Client: The target is a Type III secretion protein from Pseudomonas. Its largely helical site mixes oily and aromatic side chains with charged ones, so a binder has to cover nonpolar surface while accommodating the charges nearby.

The target sequence: MKTKTLQSLQSLRVLREQRATTALVAQQQRVRETGSERDQAKERLRQHRESIAHEAEAIYAALEGGLSVANWQAAQARLQDLAEGQDVLEEQVGEVSHKLQAEELLRDACQRERLMRQRQSEAWQTLVERRERMEQGMRETREESDLARSAVGSGS

The starting design, a 75-residue minibinder: MSEEERRELRRLQRLFNRKFQELLELLKRAEERARSGGEPSPEEIRRIRELWREGSDLFREKLRLIARVMRREAA

The predicted pose of the binder on its target:
Amino acid sequence: MKTKTLQSLQSLRVLREQRATTALVAQQQRVRETGSERDQAKERLRQHRESIAHEAEAIYAALEGGLSVANWQAAQARLQDLAEGQDVLEEQVGEVSHKLQAEELLRDACQRERLMRQRQSEAWQTLVERRERMEQGMRETREESDLARSAVGSGS
Amino acid sequence: MSEEERRELRRLQRLFNRKFQELLELLKRAEERARSGGEPSPEEIRRIRELWREGSDLFREKLRLIARVMRREAA
């Protein structure tokens, strides 16, 4: 088999490994970005829960003198609005969390693909290097024979 | 929020809704009686005050539970 053919096939394998590495790095970045989105969504939910607690405490304090029908209606409407806001934020956290899990699975698949390509590229490179050493040794043996022949003819 | 806490909030909400609806019915009857030139009976006035106090107590218990749970979950 020709060394140039082996080198060409190895170049293709190295390119495929490089593409797999690039894909892994890109996917790792998506995981980091989505992880940040999830953290931000969780913080918004935490802040909203603090607002609900604060509002509930404020209404509790305001009701020490008793509750009118109008105050009951207003307080109930406000708590309902806050509860609906919490539901939206909880849904957002769930959505981003599911997206993150899917992206983590894809990262794992990219890592497996990159490892497989790396092993293939390393195995092939070993083959190419062994072929090159064998050819170098054969050239050196011929050159030593040629020099020995030339030295006998000219050294007289 | 625990399942037990969710059940307690639902229980408090149902009890409050019952008191609130009964209060609204008594207030409507009192208004209709006034339109006819009458006055609420002392018994109706006492029941309105009872419902107001009982509803207030239930609503305050609900608020305490909400505040406690939200503080815990926000920590």

Consultant: Every structure and binding effect we discuss is computed, with no experimental measurement behind it. Each trial is compared with the working design, the best so far.

Client: What does p.Ser56Trp, in the binder's second helix, do?

Consultant: Predicted binding is weaker. Serine only grazes target Leu67 and Trp72. Tryptophan reaches target Leu63 and some neighbouring contacts form, but binder Trp52 loses its hydrogen bond to the target Leu67 backbone, and binder Leu23 leaves target Trp72. The added bulk may unsettle its neighbours.

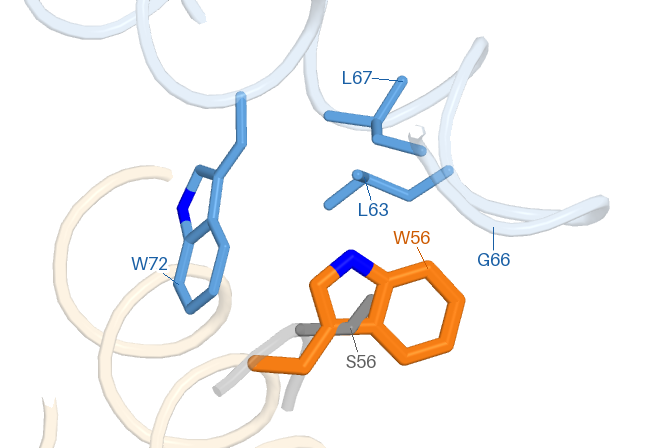
Mutation p.Ser56Trp near target Leu63, Leu67 and Trp72, with the old side chain gray, the new one orange and target residues blue. In every panel, a dashed line is a polar contact in that particular model; a bond that most other predictions lack is treated as absent in the text.

Client: And p.Leu63Ile with p.Ile66Thr, further along that helix?

Consultant: The pair gives weaker predicted binding. Binder Leu63 nestles among target Ala56, Ile59, Tyr60 and Leu79, whereas isoleucine misses Ile59. Threonine at binder position 66 gives up target Ala56 and merely brushes Ile52. Thinner nonpolar packing is a plausible cause, though either mutation could be responsible.

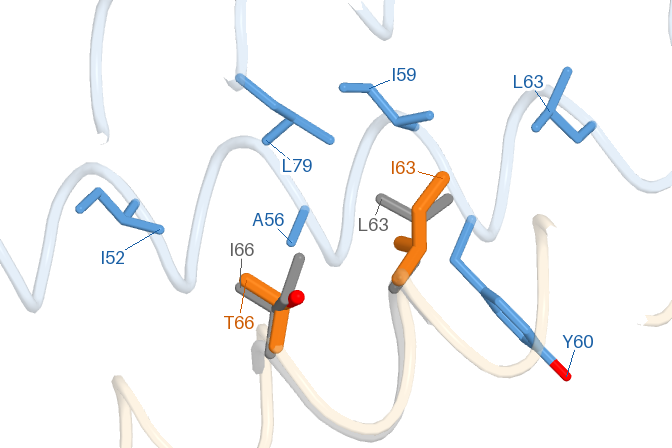
Mutations p.Leu63Ile and p.Ile66Thr beside target Ile52, Ala56, Ile59, Tyr60 and Leu79.

Client: What about p.Arg60Val, in the same helix?

Consultant: Binding is predicted to be weaker. Arginine lies against target Tyr60 and Leu63 and hydrogen-bonds to the tyrosine. Valine hardly reaches either, which suggests that this position needs length.

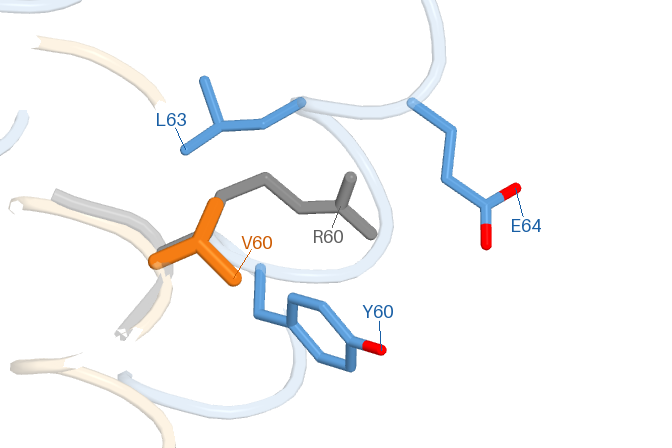
Mutation p.Arg60Val with target Tyr60, Leu63 and Glu64.

Client: Next door, how does p.Phe59Gly fare?

Consultant: Predicted binding is far weaker. The phenylalanine ring rests on target Leu63 and Ala75, and without it the binder cannot be placed reliably. Glycine removes the side chain and tends to loosen helices, and both effects may matter.

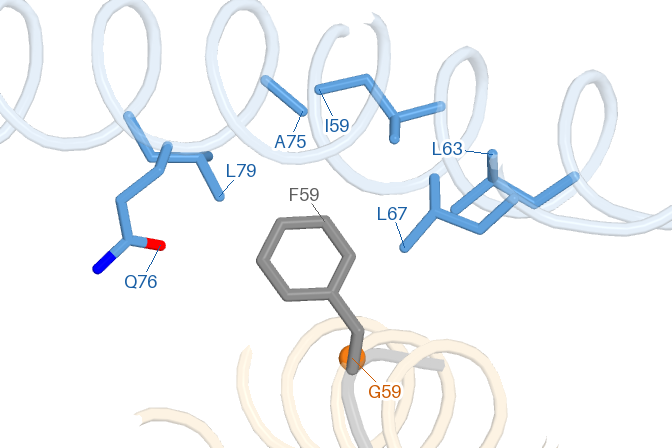
Mutation p.Phe59Gly laid onto the earlier pose, near target Leu63, Ala75 and Leu79.

Client: Suppose the mutation is p.Leu63Trp?

Consultant: That makes predicted binding much weaker. Leucine's seat among target Ala56, Ile59, Tyr60 and Leu79 gives way to an uncertain binding arrangement. The double ring is probably too large for that space.

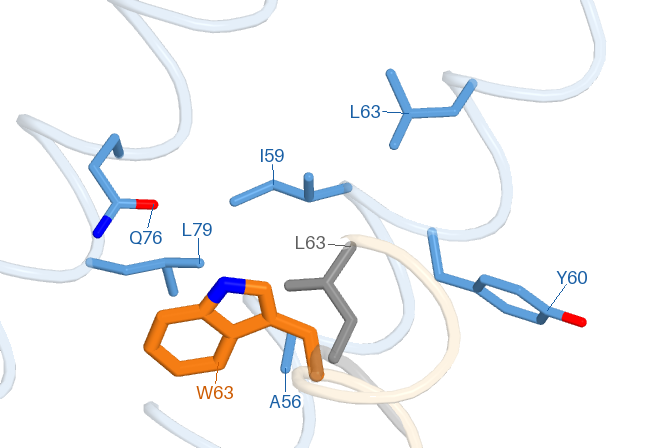
Mutation p.Leu63Trp among target Ala56, Ile59, Tyr60 and Leu79.

Client: What happens with p.Phe16Trp in the first helix, together with p.Phe59Tyr?

Consultant: Far weaker binding is predicted. Binder Phe16 normally meets target Trp72, and binder Phe59 meets target Leu63 and Ala75, but the variant has no dependable placement. A larger ring or a buried hydroxyl could be at fault; this trial cannot separate them.

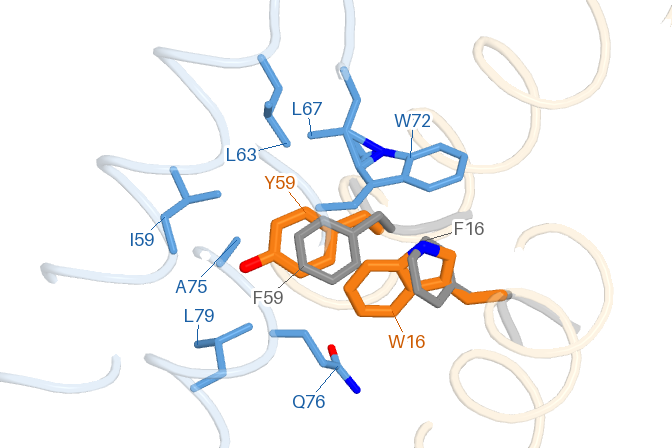
Mutations p.Phe16Trp and p.Phe59Tyr laid onto the earlier pose, near target Leu63, Trp72 and Ala75.

Client: And p.Arg71Met, near the end of the second helix?

Consultant: Predicted binding becomes much weaker. Arginine forms salt bridges with target Glu50 and Glu57 while leaning on Ala53. With methionine, the modelled complex is uncertain. Methionine is long but neutral, so the missing positive charge is the likely cause.

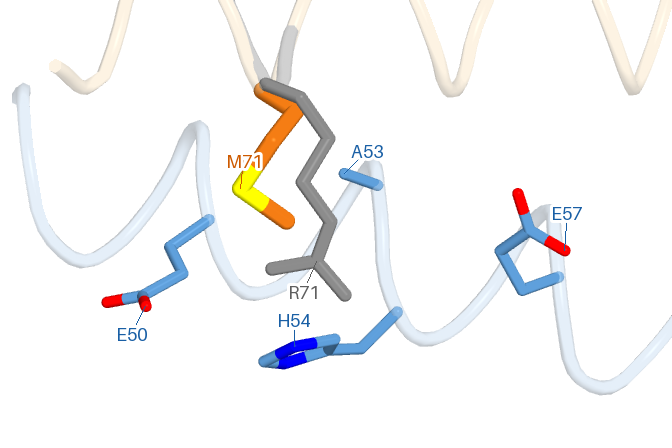
Mutation p.Arg71Met beside target Glu50, Ala53 and Glu57.

Client: How about combining p.Leu63Ala and p.Arg71Phe?

Consultant: Together they leave predicted binding far weaker, with no trustworthy structure. Alanine presumably underfills leucine's space by target Ile59 and Leu79, while phenylalanine cannot form arginine's salt bridges. Their shares of the loss are unknown.

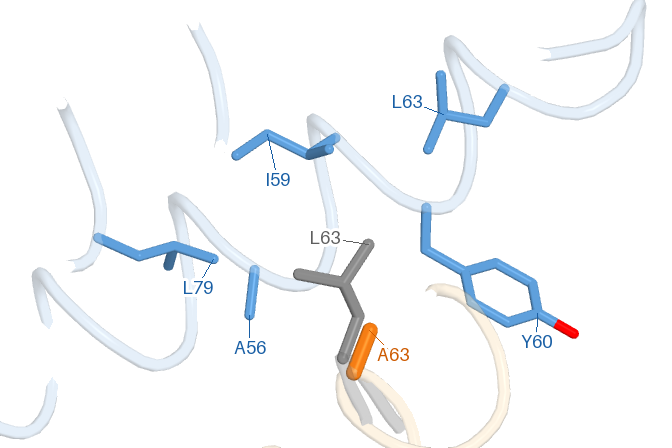
Mutation p.Leu63Ala laid onto the earlier pose, among target Ala56, Ile59, Tyr60 and Leu79.

Client: What if p.Arg71Phe comes with p.Leu24Ile, in the first helix?

Consultant: Again, predicted binding is far weaker and the binder's placement is unresolved. Binder Leu24 only skims target Val69 beforehand. Given the methionine result, I suspect the loss of arginine's salt bridges, although neither mutation is isolated.

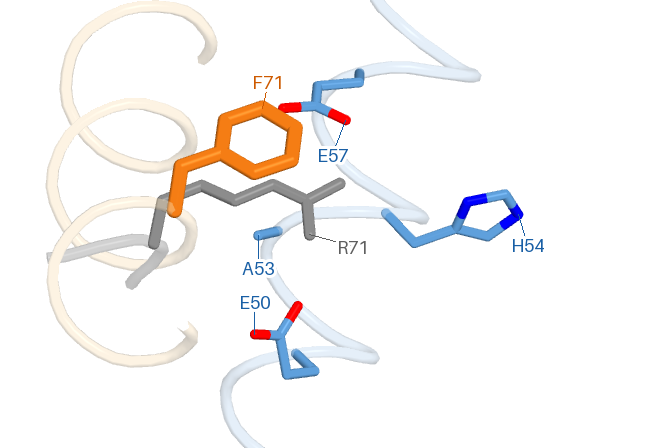
Mutation p.Arg71Phe laid onto the earlier pose, beside target Glu50, Ala53 and Glu57.

Client: What does p.Leu63Tyr do by itself?

Consultant: Much weaker predicted binding follows. No credible arrangement replaces leucine's packing against target Ala56, Ile59, Tyr60 and Leu79. As with tryptophan, a broad, rigid ring seems ill suited here.

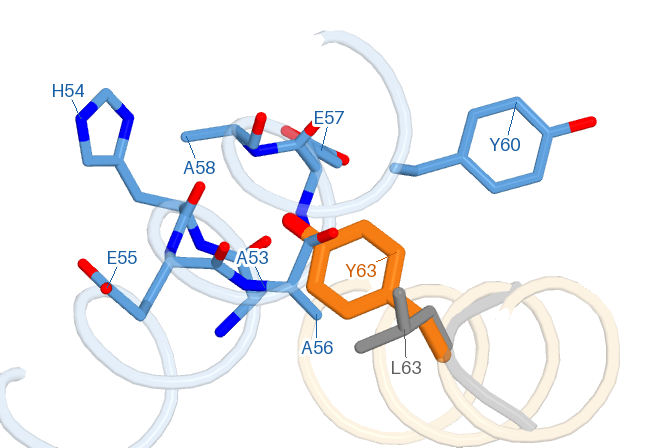
Mutation p.Leu63Tyr laid onto the earlier pose, near target Ala56, Glu57 and Tyr60.

Client: And one position along, p.Arg64Trp?

Consultant: Predicted binding is essentially unchanged, so the starting sequence remains the working design. Arginine touches target Tyr60, whereas tryptophan finds no lasting partner. That contact appears dispensable.

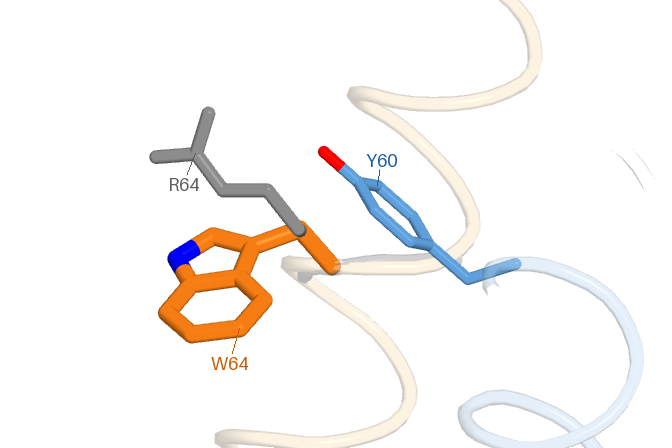
Mutation p.Arg64Trp with target Tyr60.

Client: How does p.Arg60Lys compare?

Consultant: Predicted binding is stronger, and this becomes the working design. Lysine keeps the packing against target Tyr60 and Leu63, trading the hydrogen bond for a salt bridge with target Glu64. A flexible, positively tipped chain may suit this spot. Elsewhere, binder Trp52 gains target Val69 but loses its backbone hydrogen bond, and binder Leu23 leaves target Trp72, so the bridge may not be the whole explanation.

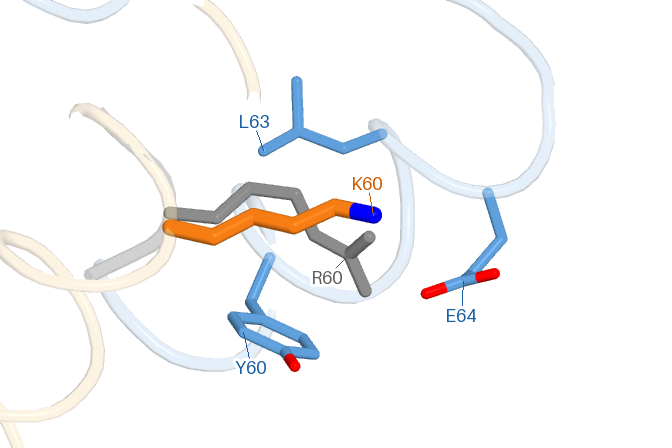
Mutation p.Arg60Lys with target Tyr60, Leu63 and Glu64.

Client: With that lysine in place, what about p.Leu63Ile alone?

Consultant: It makes predicted binding weaker. Isoleucine touches the same target residues as leucine, but binder Ile66 loses target Ala56. Branching closer to the backbone may disturb the neighbouring packing even when size stays constant.

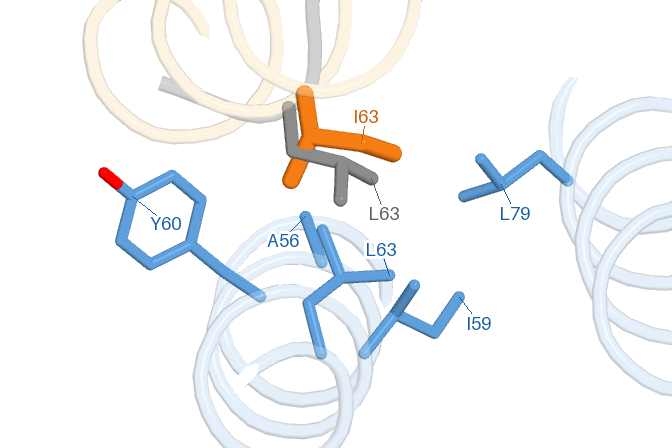
Mutation p.Leu63Ile among target Ala56, Ile59, Tyr60 and Leu79.

Client: What comes of p.Glu73Lys, near the binder's tail?

Consultant: The prediction is weaker binding. Glutamate pairs with target Arg49. Lysine finds a salt bridge with target Glu90 but stays close to Arg49, where repulsion between positive charges probably offsets the gain.

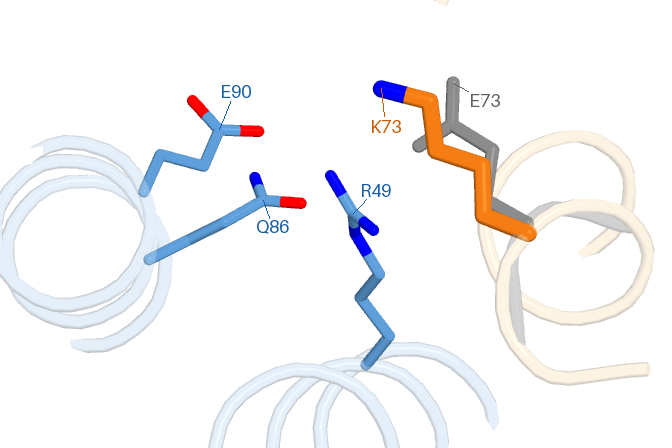
Mutation p.Glu73Lys near target Arg49, Gln86 and Glu90.

Client: Back in the first helix, what about p.Phe16Leu?

Consultant: Stronger binding is predicted, and the working design takes up this mutation. Leucine lies against target Trp72 just as phenylalanine does, and binder Phe59 gains contact with target Ile59. The smaller side chain may let the surfaces settle together differently.

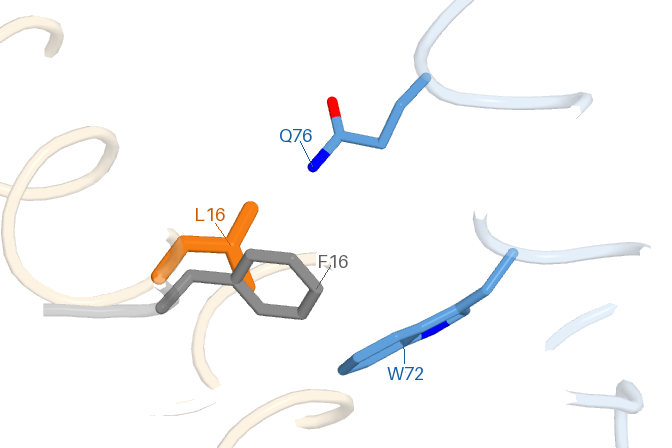
Mutation p.Phe16Leu beside target Trp72 and Gln76.

Client: And the charge reversal p.Arg71Glu?

Consultant: Predicted binding is far weaker. In the working design, arginine rests on target Ala53 and pairs with Glu57; with glutamate, no reliable complex emerges. An acid facing target Glu50 and Glu57 would be expected to repel them.

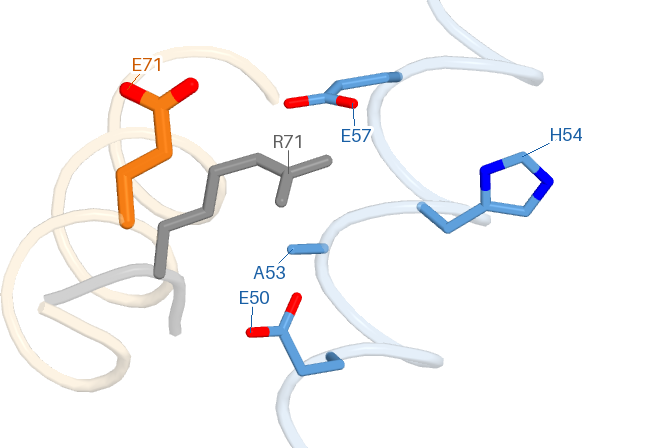
Mutation p.Arg71Glu laid onto the earlier pose, beside target Glu50, Ala53 and Glu57.

Client: What of p.Gly38Glu in the binder's loop, with p.Trp52Tyr in its second helix?

Consultant: This pair makes predicted binding stronger, and both enter the working design. Binder position 38 has no persistent target contact before or after. Tyrosine retains tryptophan's contacts with target Leu67 and Ser68 but drops Val69 and Trp72. Binder Ser56 now meets target Leu67 and binder Leu63 meets target Leu79, while binder Phe59 leaves target Ile59. These shifts do not clearly explain the gain, and neither mutation can take sole credit.

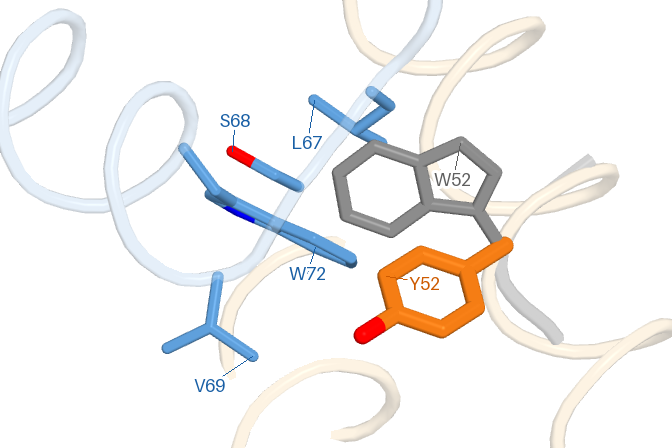
Mutation p.Trp52Tyr near target Leu67, Ser68, Val69 and Trp72.

Client: How do p.Gln21Glu and p.Met70Ala, one in each helix, fare?

Consultant: Predicted binding stays about level, so neither is kept. Binder position 21 has no stable target contact either way. Methionine spans target Arg49, Ile52, Ala53 and Gln86, while alanine keeps only Ile52 and Ala53, and binder Ala67 loses target Glu57. The contacts do not explain why this costs so little.

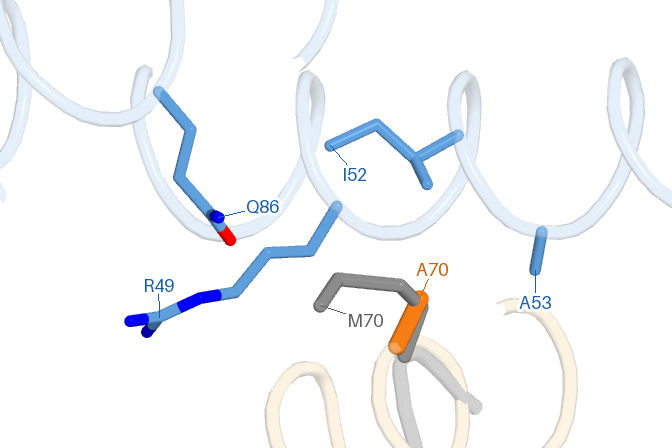
Mutation p.Met70Ala with target Arg49, Ile52, Ala53 and Gln86.

Client: Which design is best overall?

Consultant: The one carrying p.Phe16Leu, p.Gly38Glu, p.Trp52Tyr and p.Arg60Lys. Its predicted binding is far stronger than the starting design's, and its interface is modelled with confidence.

Its sequence: MSEEERRELRRLQRLLNRKFQELLELLKRAEERARSGEEPSPEEIRRIRELYREGSDLFKEKLRLIARVMRREAA

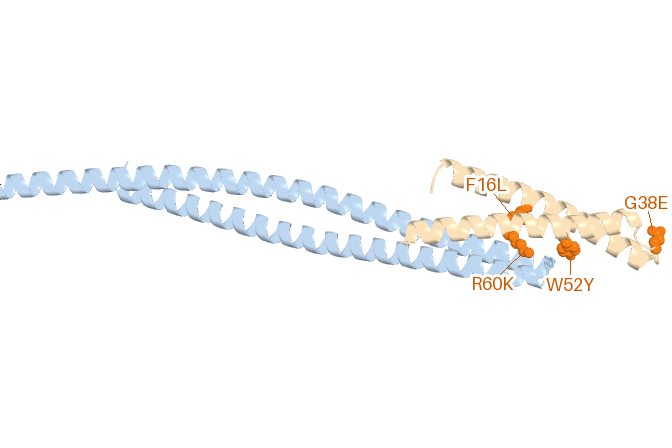
The whole final complex, with the target pale blue, the binder pale orange and side chains that differ from the start as orange spheres.

Client: So what does this target want from a binder?

Consultant: The predictions favor a closely fitted nonpolar centre. Binder Phe59 covers target Leu63, Trp72, Ala75, Gln76 and Leu79, and binder Leu63 fits among target Ala56, Ile59, Tyr60 and Leu79. Against target Trp72, leucine is preferred to phenylalanine at binder position 16, alongside binder Phe20 and Leu23. Binder Tyr52 lies on the target's loop, though its support comes only in combination with binder Glu38.

Around that centre, they favor complementary charges: binder Arg71 facing target Glu57, and binder Glu73 facing target Arg49. Lysine is preferred at binder position 60, where it lies along target Tyr60 and Leu63, although its salt bridge does not persist in the final model. Binder positions 64 and 70 look more tolerant.

The predictions argue against tryptophan at binder position 56, glycine at 59, a short side chain at 60, and aromatic rings or isoleucine at 63. They also disfavor removing the positive charge at binder position 71 or introducing one at 73.